Client: The target is the TniQ protein from Pseudomonas: MVEDLLPILRDRYPEFFSHAPLREIGCLPGWRGLLDELCGALTTYLKAHPEVPQVRARQVKEKFGGLRFYYSGGDATCRELIARAEERSLATCEVCGRAGMLGGEDWLRVRCLEHVNWLPPSDCA

The starting nanobody, numbered sequentially along its chain, is: QVQLQESGGGLVQPGGSLRLSCAASGSISSLSFVGWYRQPPGKQREWVATIWSDGGTEYADSVKGRFAISRDNAKNTVYLQMNDLKPEDTAVYYCNALKGRENSWGQGTQVTVSS

Structure prediction before any mutation:
Amino acid sequence: MVEDLLPILRDRYPEFFSHAPLREIGCLPGWRGLLDELCGALTTYLKAHPEVPQVRARQVKEKFGGLRFYYSGGDATCRELIARAEERSLATCEVCGRAGMLGGEDWLRVRCLEHVNWLPPSDCA
Amino acid sequence: QVQLQESGGGLVQPGGSLRLSCAASGSISSLSFVGWYRQPPGKQREWVATIWSDGGTEYADSVKGRFAISRDNAKNTVYLQMNDLKPEDTAVYYCNALKGRENSWGQGTQVTVSS
């Protein structure tokens, strides 16, 4: 069973995730920790810099094995924080959040050894 | 694409220290990250430590406080300083790097911790 991250992130960070077109987080739950760390860092930064336009997530998903966080608002510092999270995703198991490795022949993904062969349930596809 | 060469392995007594080196064929500043893995005898390969492009570091619980990963951009080399070595640290140590979406591995260096 695959947990849905959007309710969790929307509850904790409504400023980033409470808007109409965002309907899901398009990745497995293993990246919950790194998304939470990113949003915490963005909150701290934006609170200290009220002149910076609010960051709003437009699409958050896995793409070519890594996290992609598409957004509006922010500044260069927000871009750097988001880029760090995207980089960390390339070594974070998408299933469980432990250290992982980018791999796969037909489908790039980041998995720890325990989850290299893990497949989502068929009705989640 | 990126060629990696480990060195610095050897035989050491418990409580001793070793420094492993991972030399890269190109600039390490262009790598997303560099990591160390190890494979103990008869066991699966396991992650040890990672250094990120921003200089941040992460460690497996089994090595925290004893191992330190660092890099020297001028020498295109990543180091793993291993202190207070224990017999369970015996393994072949591999460095790994990601450039773009392509993983590269070194050939490995043997570390043996034994009386």
């Amino acid at each position: 069973m695959v947990e849905d991250l959007l309710p969790i992130l929307r509850d904790r960070y409504p400023e980033f995730f409470s808007h109409a077109p965002l309907r899901e987080i398009g990745c497995l739950p293993g990246w919950r920790g790194l998304l939470d760390e990113l949003c915490g860092a963005l909150t701290t930064y934006l609170k200290a810099h009220p002149e910076v336009p609010q960051v709003r997530a437009r699409q958050v998903k896995e793409k070519f094995g890594g996290l992609r966080f598409y957004y509006s608002g922010g500044d260069a510092t927000c871009r750097e924080l988001i880029a760090r999270a995207e980089e960390r995703s390339l070594a974070t198991c998408e299933v469980c959040g432990r250290a992982g490795m980018l791999g796969g022949e037909d489908w790039l993904r980041v998995r720890c050894l325990e989850h290299v062969n893990w497949l989502p349930p068929s009705d989640c596809a | 694409q990126v060629q990696l060469q480990e060195s610095g392995g050897g035989l050491v007594q418990p409580g001793g220290s070793l420094r492993l080196s991972c030399a890269a064929s190109g600039s390490i500043s262009s790598l997303s990250f560099v990591g160390w893995y190890r494979q103990p005898p008869g066991k699966q390969r396991e992650w040890v430590a990672t250094i990120w492009s921003d200089g941040g570091t992460e460690y497996a619980d089994s090595v925290k406080g004893r191992f330190a990963i660092s890099r020297d951009n001028a020498k295109n080399t990543v180091y793993l300083q291993m202190n207070d070595l224990k017999p369970e640290d015996t393994a072949v140590y591999y460095c790994n790097a990601l450039k773009g979406r392509e993983n590269s591995w070194g050939q490995g260096t043997q570390v043996t911790v034994s009386s």

Consultant: All the structures and binding outcomes here are computed predictions, not measurements.

Client: What does Arg101Val do in the nanobody's CDR3?

Consultant: Arg101 hydrogen-bonds to the target's Phe64 backbone and rests on its Leu90, Leu102 and Leu108, close to the similarly charged Arg68. The variant is a far poorer predicted binder, with no reliable placement on the target. Valine is probably too short to span this patch.

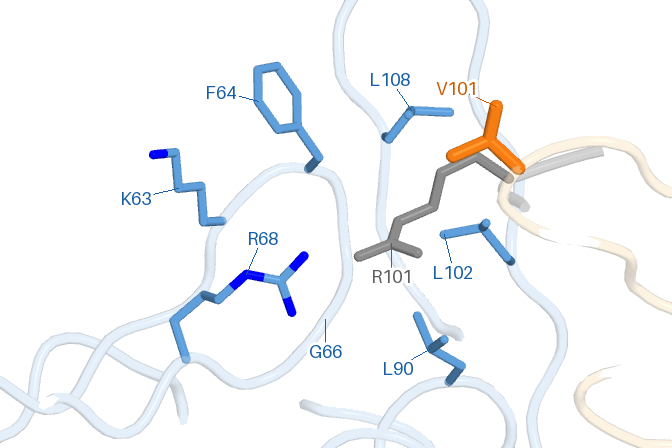
Arg101Val overlaid on the earlier pose near target Phe64, Leu102 and Leu108, with old side chains gray, new ones orange and target residues blue. Here and below, any dashes link polar atoms that lie close in one sampled model; the text goes by what most predictions agree on, which may be fewer bonds.

Client: And Leu98Arg/Asn103Tyr, also in CDR3?

Consultant: Leu98 touches target Leu90 and Leu102, while Asn103 meets target Met101 and hydrogen-bonds to the Leu102 backbone. This is a much poorer predicted binder, and its docking is uncertain. A charge among leucines or a bulky tyrosine could be responsible.

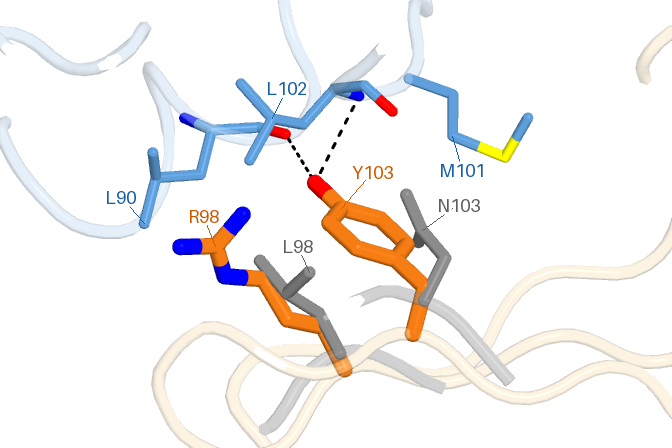
Leu98Arg/Asn103Tyr beside target Leu90, Met101 and Leu102.

Client: How about Ser53Lys/Arg101Leu?

Consultant: Ser53 in CDR2 hydrogen-bonds to target Glu87 through both side chain and backbone, and Arg101 reaches target Phe64. The pair makes a far poorer predicted binder, without a dependable pose. Two separate anchors change together, so neither can be singled out.

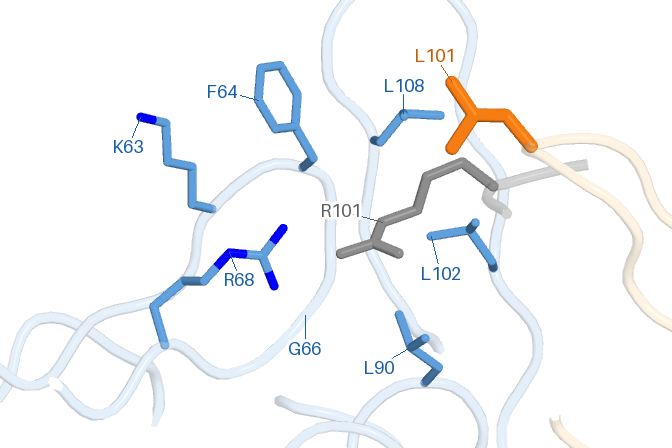
Arg101Leu near target Phe64, Leu90, Leu102 and Leu108.

Client: What happens with Gly56Asn?

Consultant: This CDR2 glycine only grazes target Arg88. The variant is a poorer predicted binder. Asparagine brushes target Arg84 instead, a small shift that hardly explains the decline.

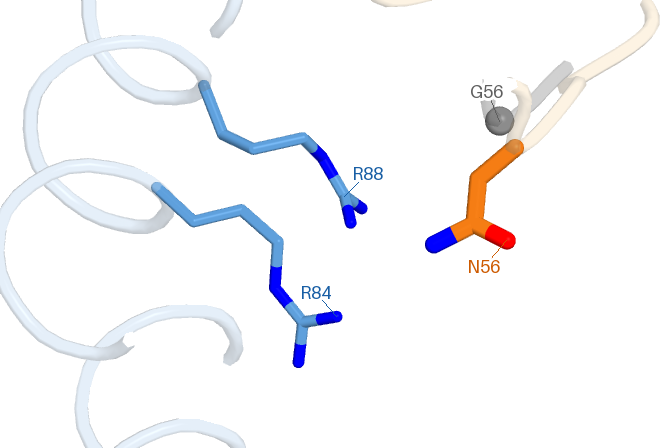
Gly56Asn with target Arg84 and Arg88.

Client: And Asn103Tyr alone?

Consultant: Again, Asn103 lies against target Met101 and bonds to the Leu102 backbone. The result is a much poorer predicted binder that finds no convincing position. Tyrosine therefore does harm even without Leu98Arg, perhaps because it is too long to keep that bond.

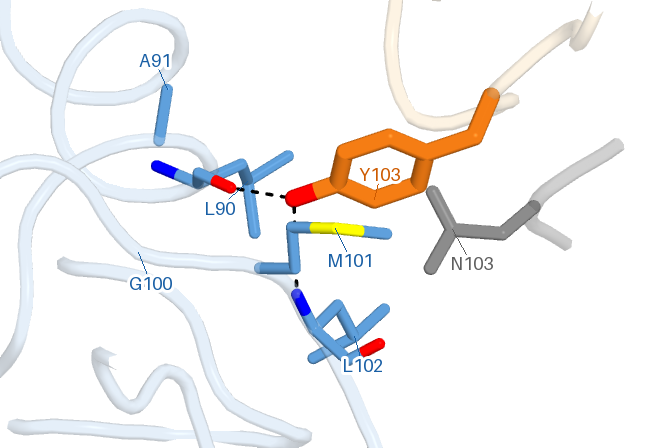
Asn103Tyr near target Met101 and Leu102.

Client: What about Ser32Thr/Phe33Tyr in CDR1?

Consultant: Ser32 skims target Glu87, and Phe33 covers target Leu90 and Ala91. This is a comparable predicted binder, so the starting design remains the current lead. Thr32 presses closer to Glu87, but Tyr33 retains only Ala91 and the nanobody's Ser53 loses its backbone bond to Glu87. Gains and losses may cancel.

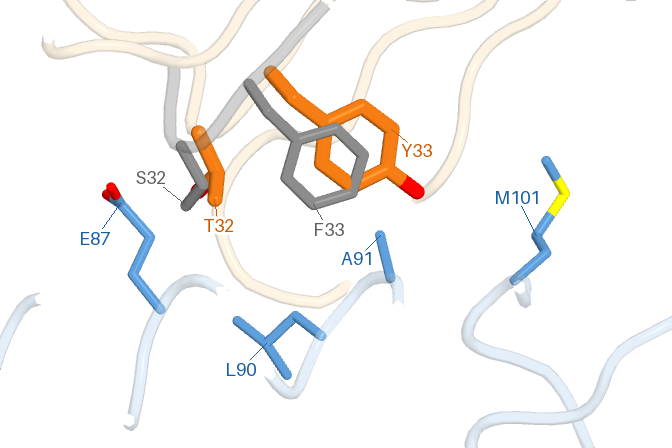
Ser32Thr/Phe33Tyr beside target Glu87, Leu90 and Ala91.

Client: How does Trp52Gln/Asp54Gln fare?

Consultant: In CDR2, Trp52 lies along the target helix at Glu87, Arg88 and Ala91, and Asp54 forms salt bridges with its Arg84 and Arg88. It is a far poorer predicted binder, with no trustworthy complex. Removing both a flat ring and a negative charge probably leaves little to hold this helix.

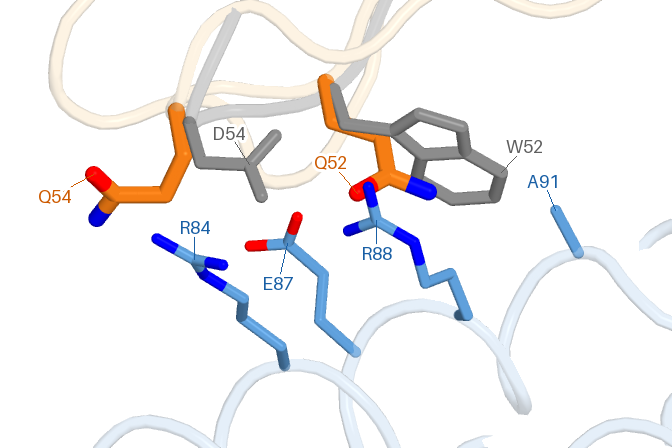
Trp52Gln/Asp54Gln overlaid on the earlier pose by target Arg84, Glu87, Arg88 and Ala91.

Client: And Trp52Phe?

Consultant: This replaces the same ring over target Glu87, Arg88 and Ala91. The variant is a better predicted binder and becomes the current lead. Phenylalanine keeps all three contacts, so the contacts alone don't explain the gain, though a smaller ring may sit more comfortably against the helix.

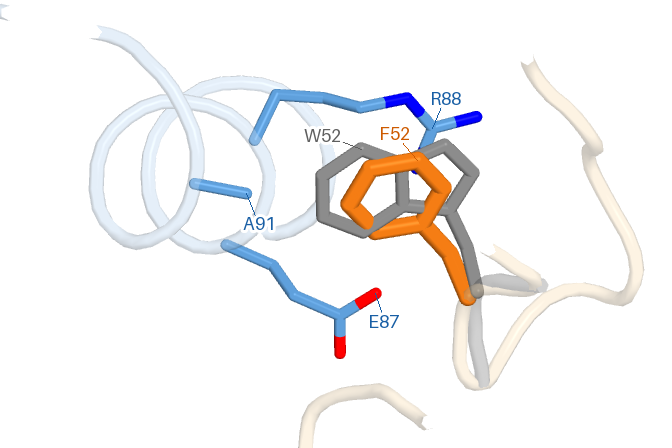
Trp52Phe against target Glu87, Arg88 and Ala91.

Client: What does Asp54Ala do to that design?

Consultant: Asp54 pairs with target Arg84 and Arg88, despite the nearby negative Glu87. With alanine, the nanobody is a much poorer predicted binder. Ala54 still touches Arg84, but both salt bridges vanish, which is the likely cause. The nanobody's Phe52 also loses Glu87 and its Leu98 loses Leu102, although its Ser32 moves against Glu87.

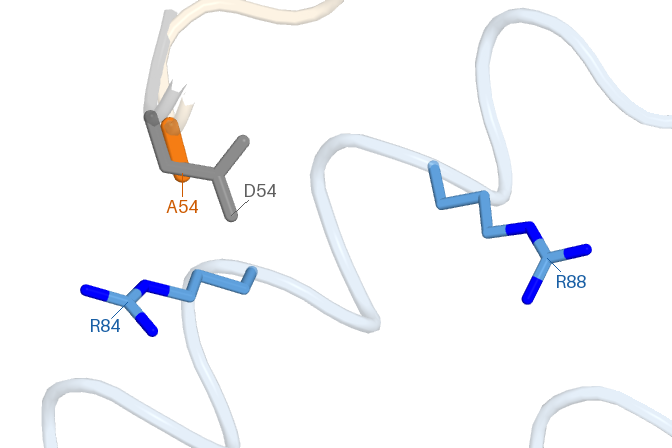
Asp54Ala facing target Arg84 and Arg88.

Client: What about Asp54Asn?

Consultant: The aspartate between those two target arginines gives way to a neutral residue of similar shape. This too is a far poorer predicted binder. Asn54 touches Arg84 without forming salt bridges, suggesting that the charge itself matters.

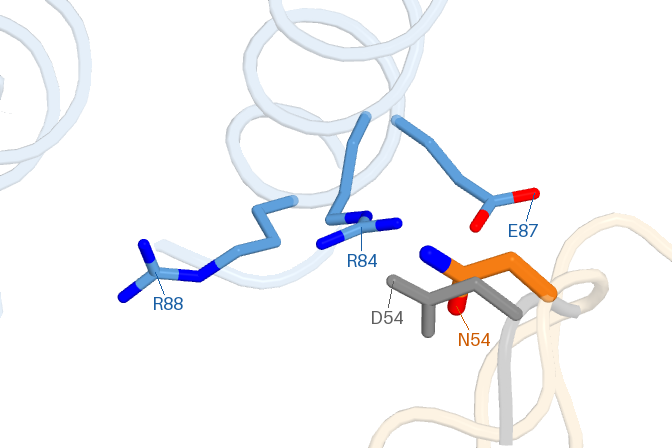
Asp54Asn near target Arg84, Glu87 and Arg88.

Client: And Leu98Glu/Arg101Asn?

Consultant: Both original residues contact target Leu90 and Leu102, and Arg101 extends to target Leu108 and Phe64. Out comes a much poorer predicted binder, with no settled pose. Shorter or more polar side chains probably cover this hydrophobic patch badly, though their effects can't be separated.

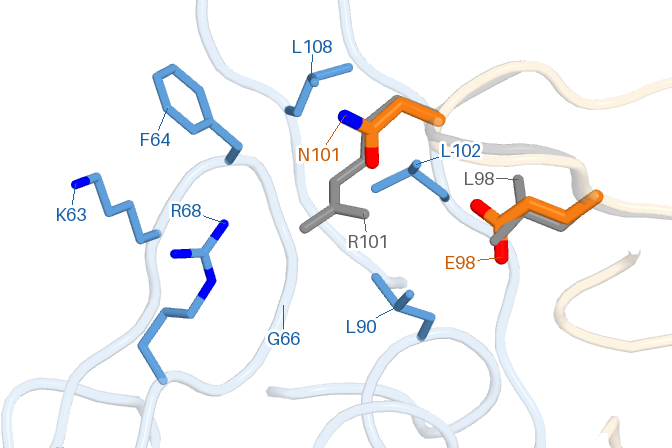
Leu98Glu/Arg101Asn overlaid on the earlier pose near target Phe64, Leu90, Leu102 and Leu108.

Client: How about Ser32Thr/Ser53Asp?

Consultant: Both serines face target Glu87, Ser32 loosely and Ser53 through hydrogen bonds. The variant is a far poorer predicted binder and cannot be placed with confidence. Thr32 was tolerated alongside Tyr33, so suspicion falls on Asp53, which would set one negative charge against another.

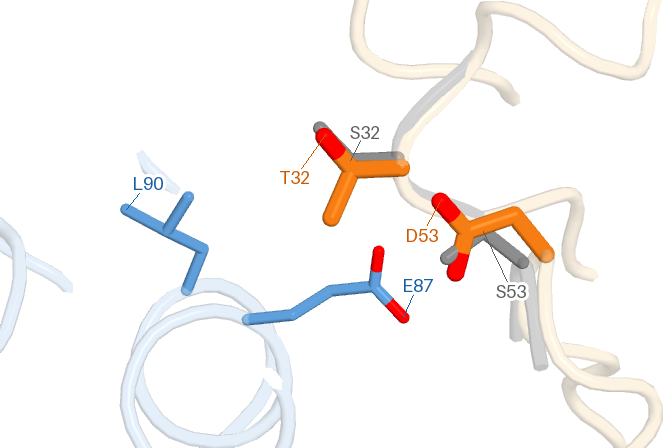
Ser32Thr/Ser53Asp overlaid on the earlier pose by target Glu87 and Leu90.

Client: What comes of Phe52Ser/Ser53Gly?

Consultant: Phe52 covers target Glu87, Arg88 and Ala91, while Ser53 bonds to Glu87. These substitutions give a much poorer predicted binder, with no clear binding position. Losing the ring, the serine hydroxyl or both plausibly loosens CDR2 from the helix.

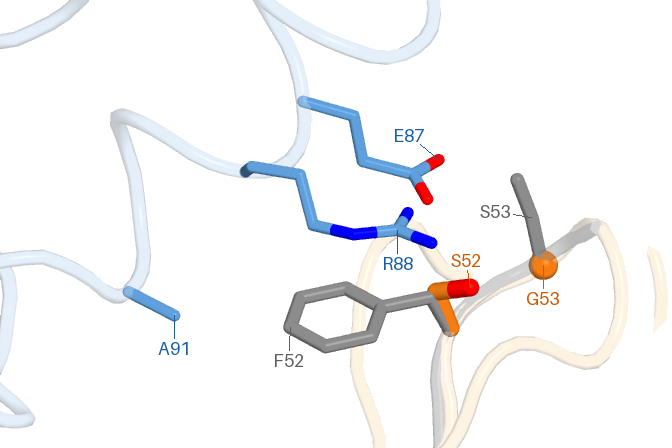
Phe52Ser/Ser53Gly overlaid on the earlier pose by target Glu87, Arg88 and Ala91.

Client: And Arg101Tyr/Asn103His?

Consultant: Arg101 bonds to the target's Phe64 backbone and touches three target leucines near Arg68, while Asn103 meets target Met101 and the Leu102 backbone. This variant is a better predicted binder and takes over as the current lead. Tyr101 gives up the hydrogen bond and Leu90, but nestles against Phe64, Leu102 and Leu108 without putting a positive charge near Arg68. His103 keeps asparagine's interactions and adds packing against Leu102. Either substitution, or both, could supply the gain.

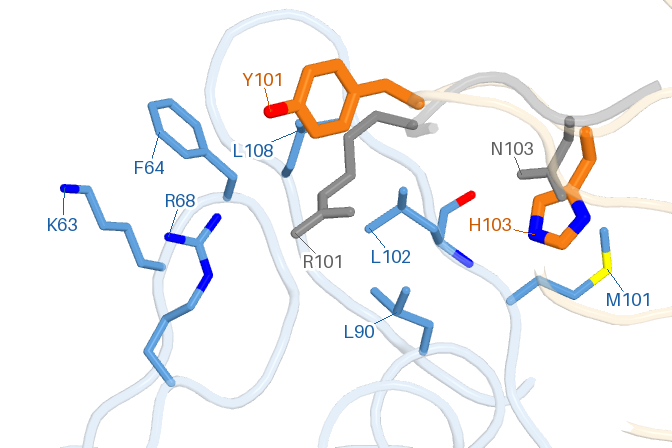
Arg101Tyr/Asn103His among target Phe64, Arg68, Met101, Leu102 and Leu108.

Client: What does Ser32Arg/Phe33Leu change?

Consultant: Ser32 has only a glancing contact with target Glu87, and Phe33 sits on target Leu90 and Ala91. It is neither a better nor a poorer predicted binder, and is not carried forward. Both new residues touch Leu90, which may offset the lost Ala91 contact.

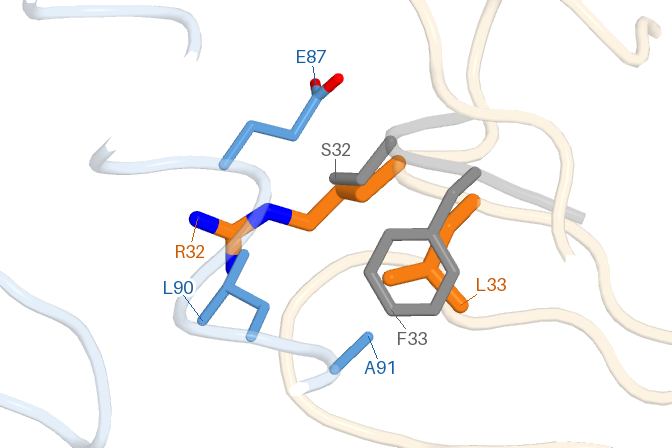
Ser32Arg/Phe33Leu near target Glu87, Leu90 and Ala91.

Client: How about Phe52Trp/Tyr101Leu?

Consultant: Phe52 lies on the target helix, and Tyr101 on target Phe64, Leu102 and Leu108. The combination is a far poorer predicted binder. Trp52 keeps the same helix contacts and the nanobody's Phe33 picks up target Glu87, but Leu101 misses Phe64. That shorter reach probably contributes, as may tryptophan, which already did less well than phenylalanine.

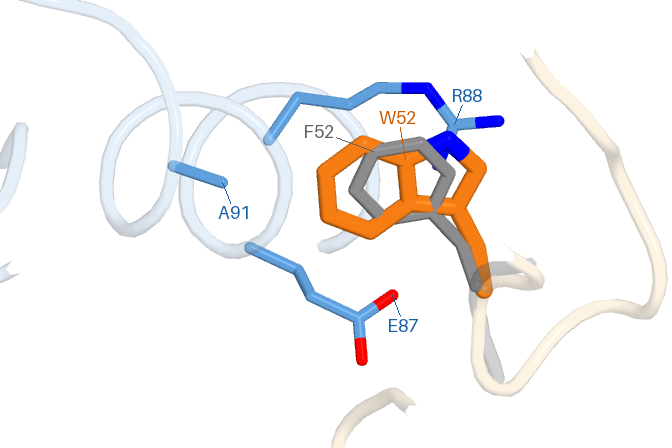
Phe52Trp beside target Glu87, Arg88 and Ala91.

Client: And Gly56Asp?

Consultant: Gly56 makes just a light contact with target Arg88. The substitution yields a poorer predicted binder. Asp56 forms a salt bridge with Arg88, and the nanobody's Asp54 is no longer close to target Glu87, so the contacts don't account for the result. Since asparagine also fared worse, the loop may need glycine's backbone freedom.

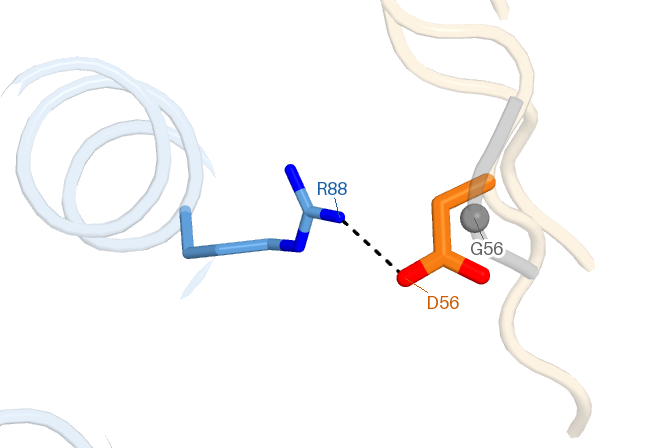
Gly56Asp with target Arg88.

Client: Which design is best overall?

Consultant: The current lead, carrying Trp52Phe/Arg101Tyr/Asn103His, is a far better predicted binder than the starting nanobody and has a confidently modelled interface.

Its sequence is: QVQLQESGGGLVQPGGSLRLSCAASGSISSLSFVGWYRQPPGKQREWVATIFSDGGTEYADSVKGRFAISRDNAKNTVYLQMNDLKPEDTAVYYCNALKGYEHSWGQGTQVTVSS

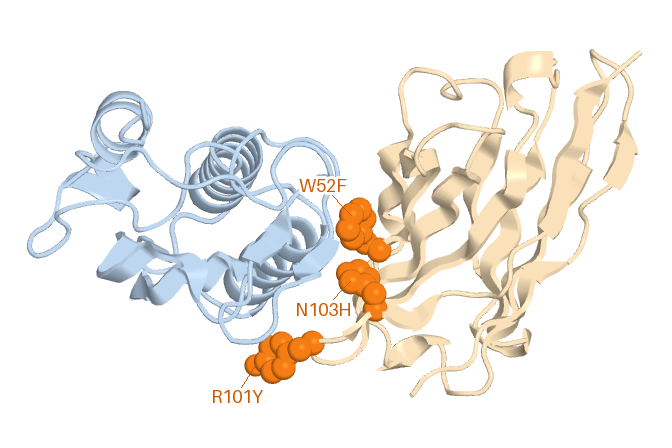
The final complex, with the target pale blue, the nanobody pale orange and side chains that differ from the start as orange spheres.

Client: So what does this target want from a binder?

Consultant: Along the target helix from Arg84 to Ala91, the predictions favor an aromatic ring at nanobody position 52, preferably phenylalanine, and a negative charge at 54 to pair with the two arginines. Ser53 bonds to target Glu87 and appears worth keeping, though it was never changed alone.

On the target's hydrophobic patch, they favor Leu98 against Leu90 and Leu102, and a side chain at 101 long enough to reach Phe64. Tyr101 does best, together with His103, which bonds to the target's Leu102 backbone. The nanobody's framework residues Tyr37 and Trp105 add contact with target Met101, and its Trp47 with target Ala99. Nanobody positions 32 and 33 seem more forgiving.

The predictions argue against neutralizing Asp54, replacing Gly56 with asparagine or aspartate, shortening the side chain at 101 or putting tyrosine at 103. Charged residues at 53 or 98 also look risky, although that evidence comes only from paired substitutions.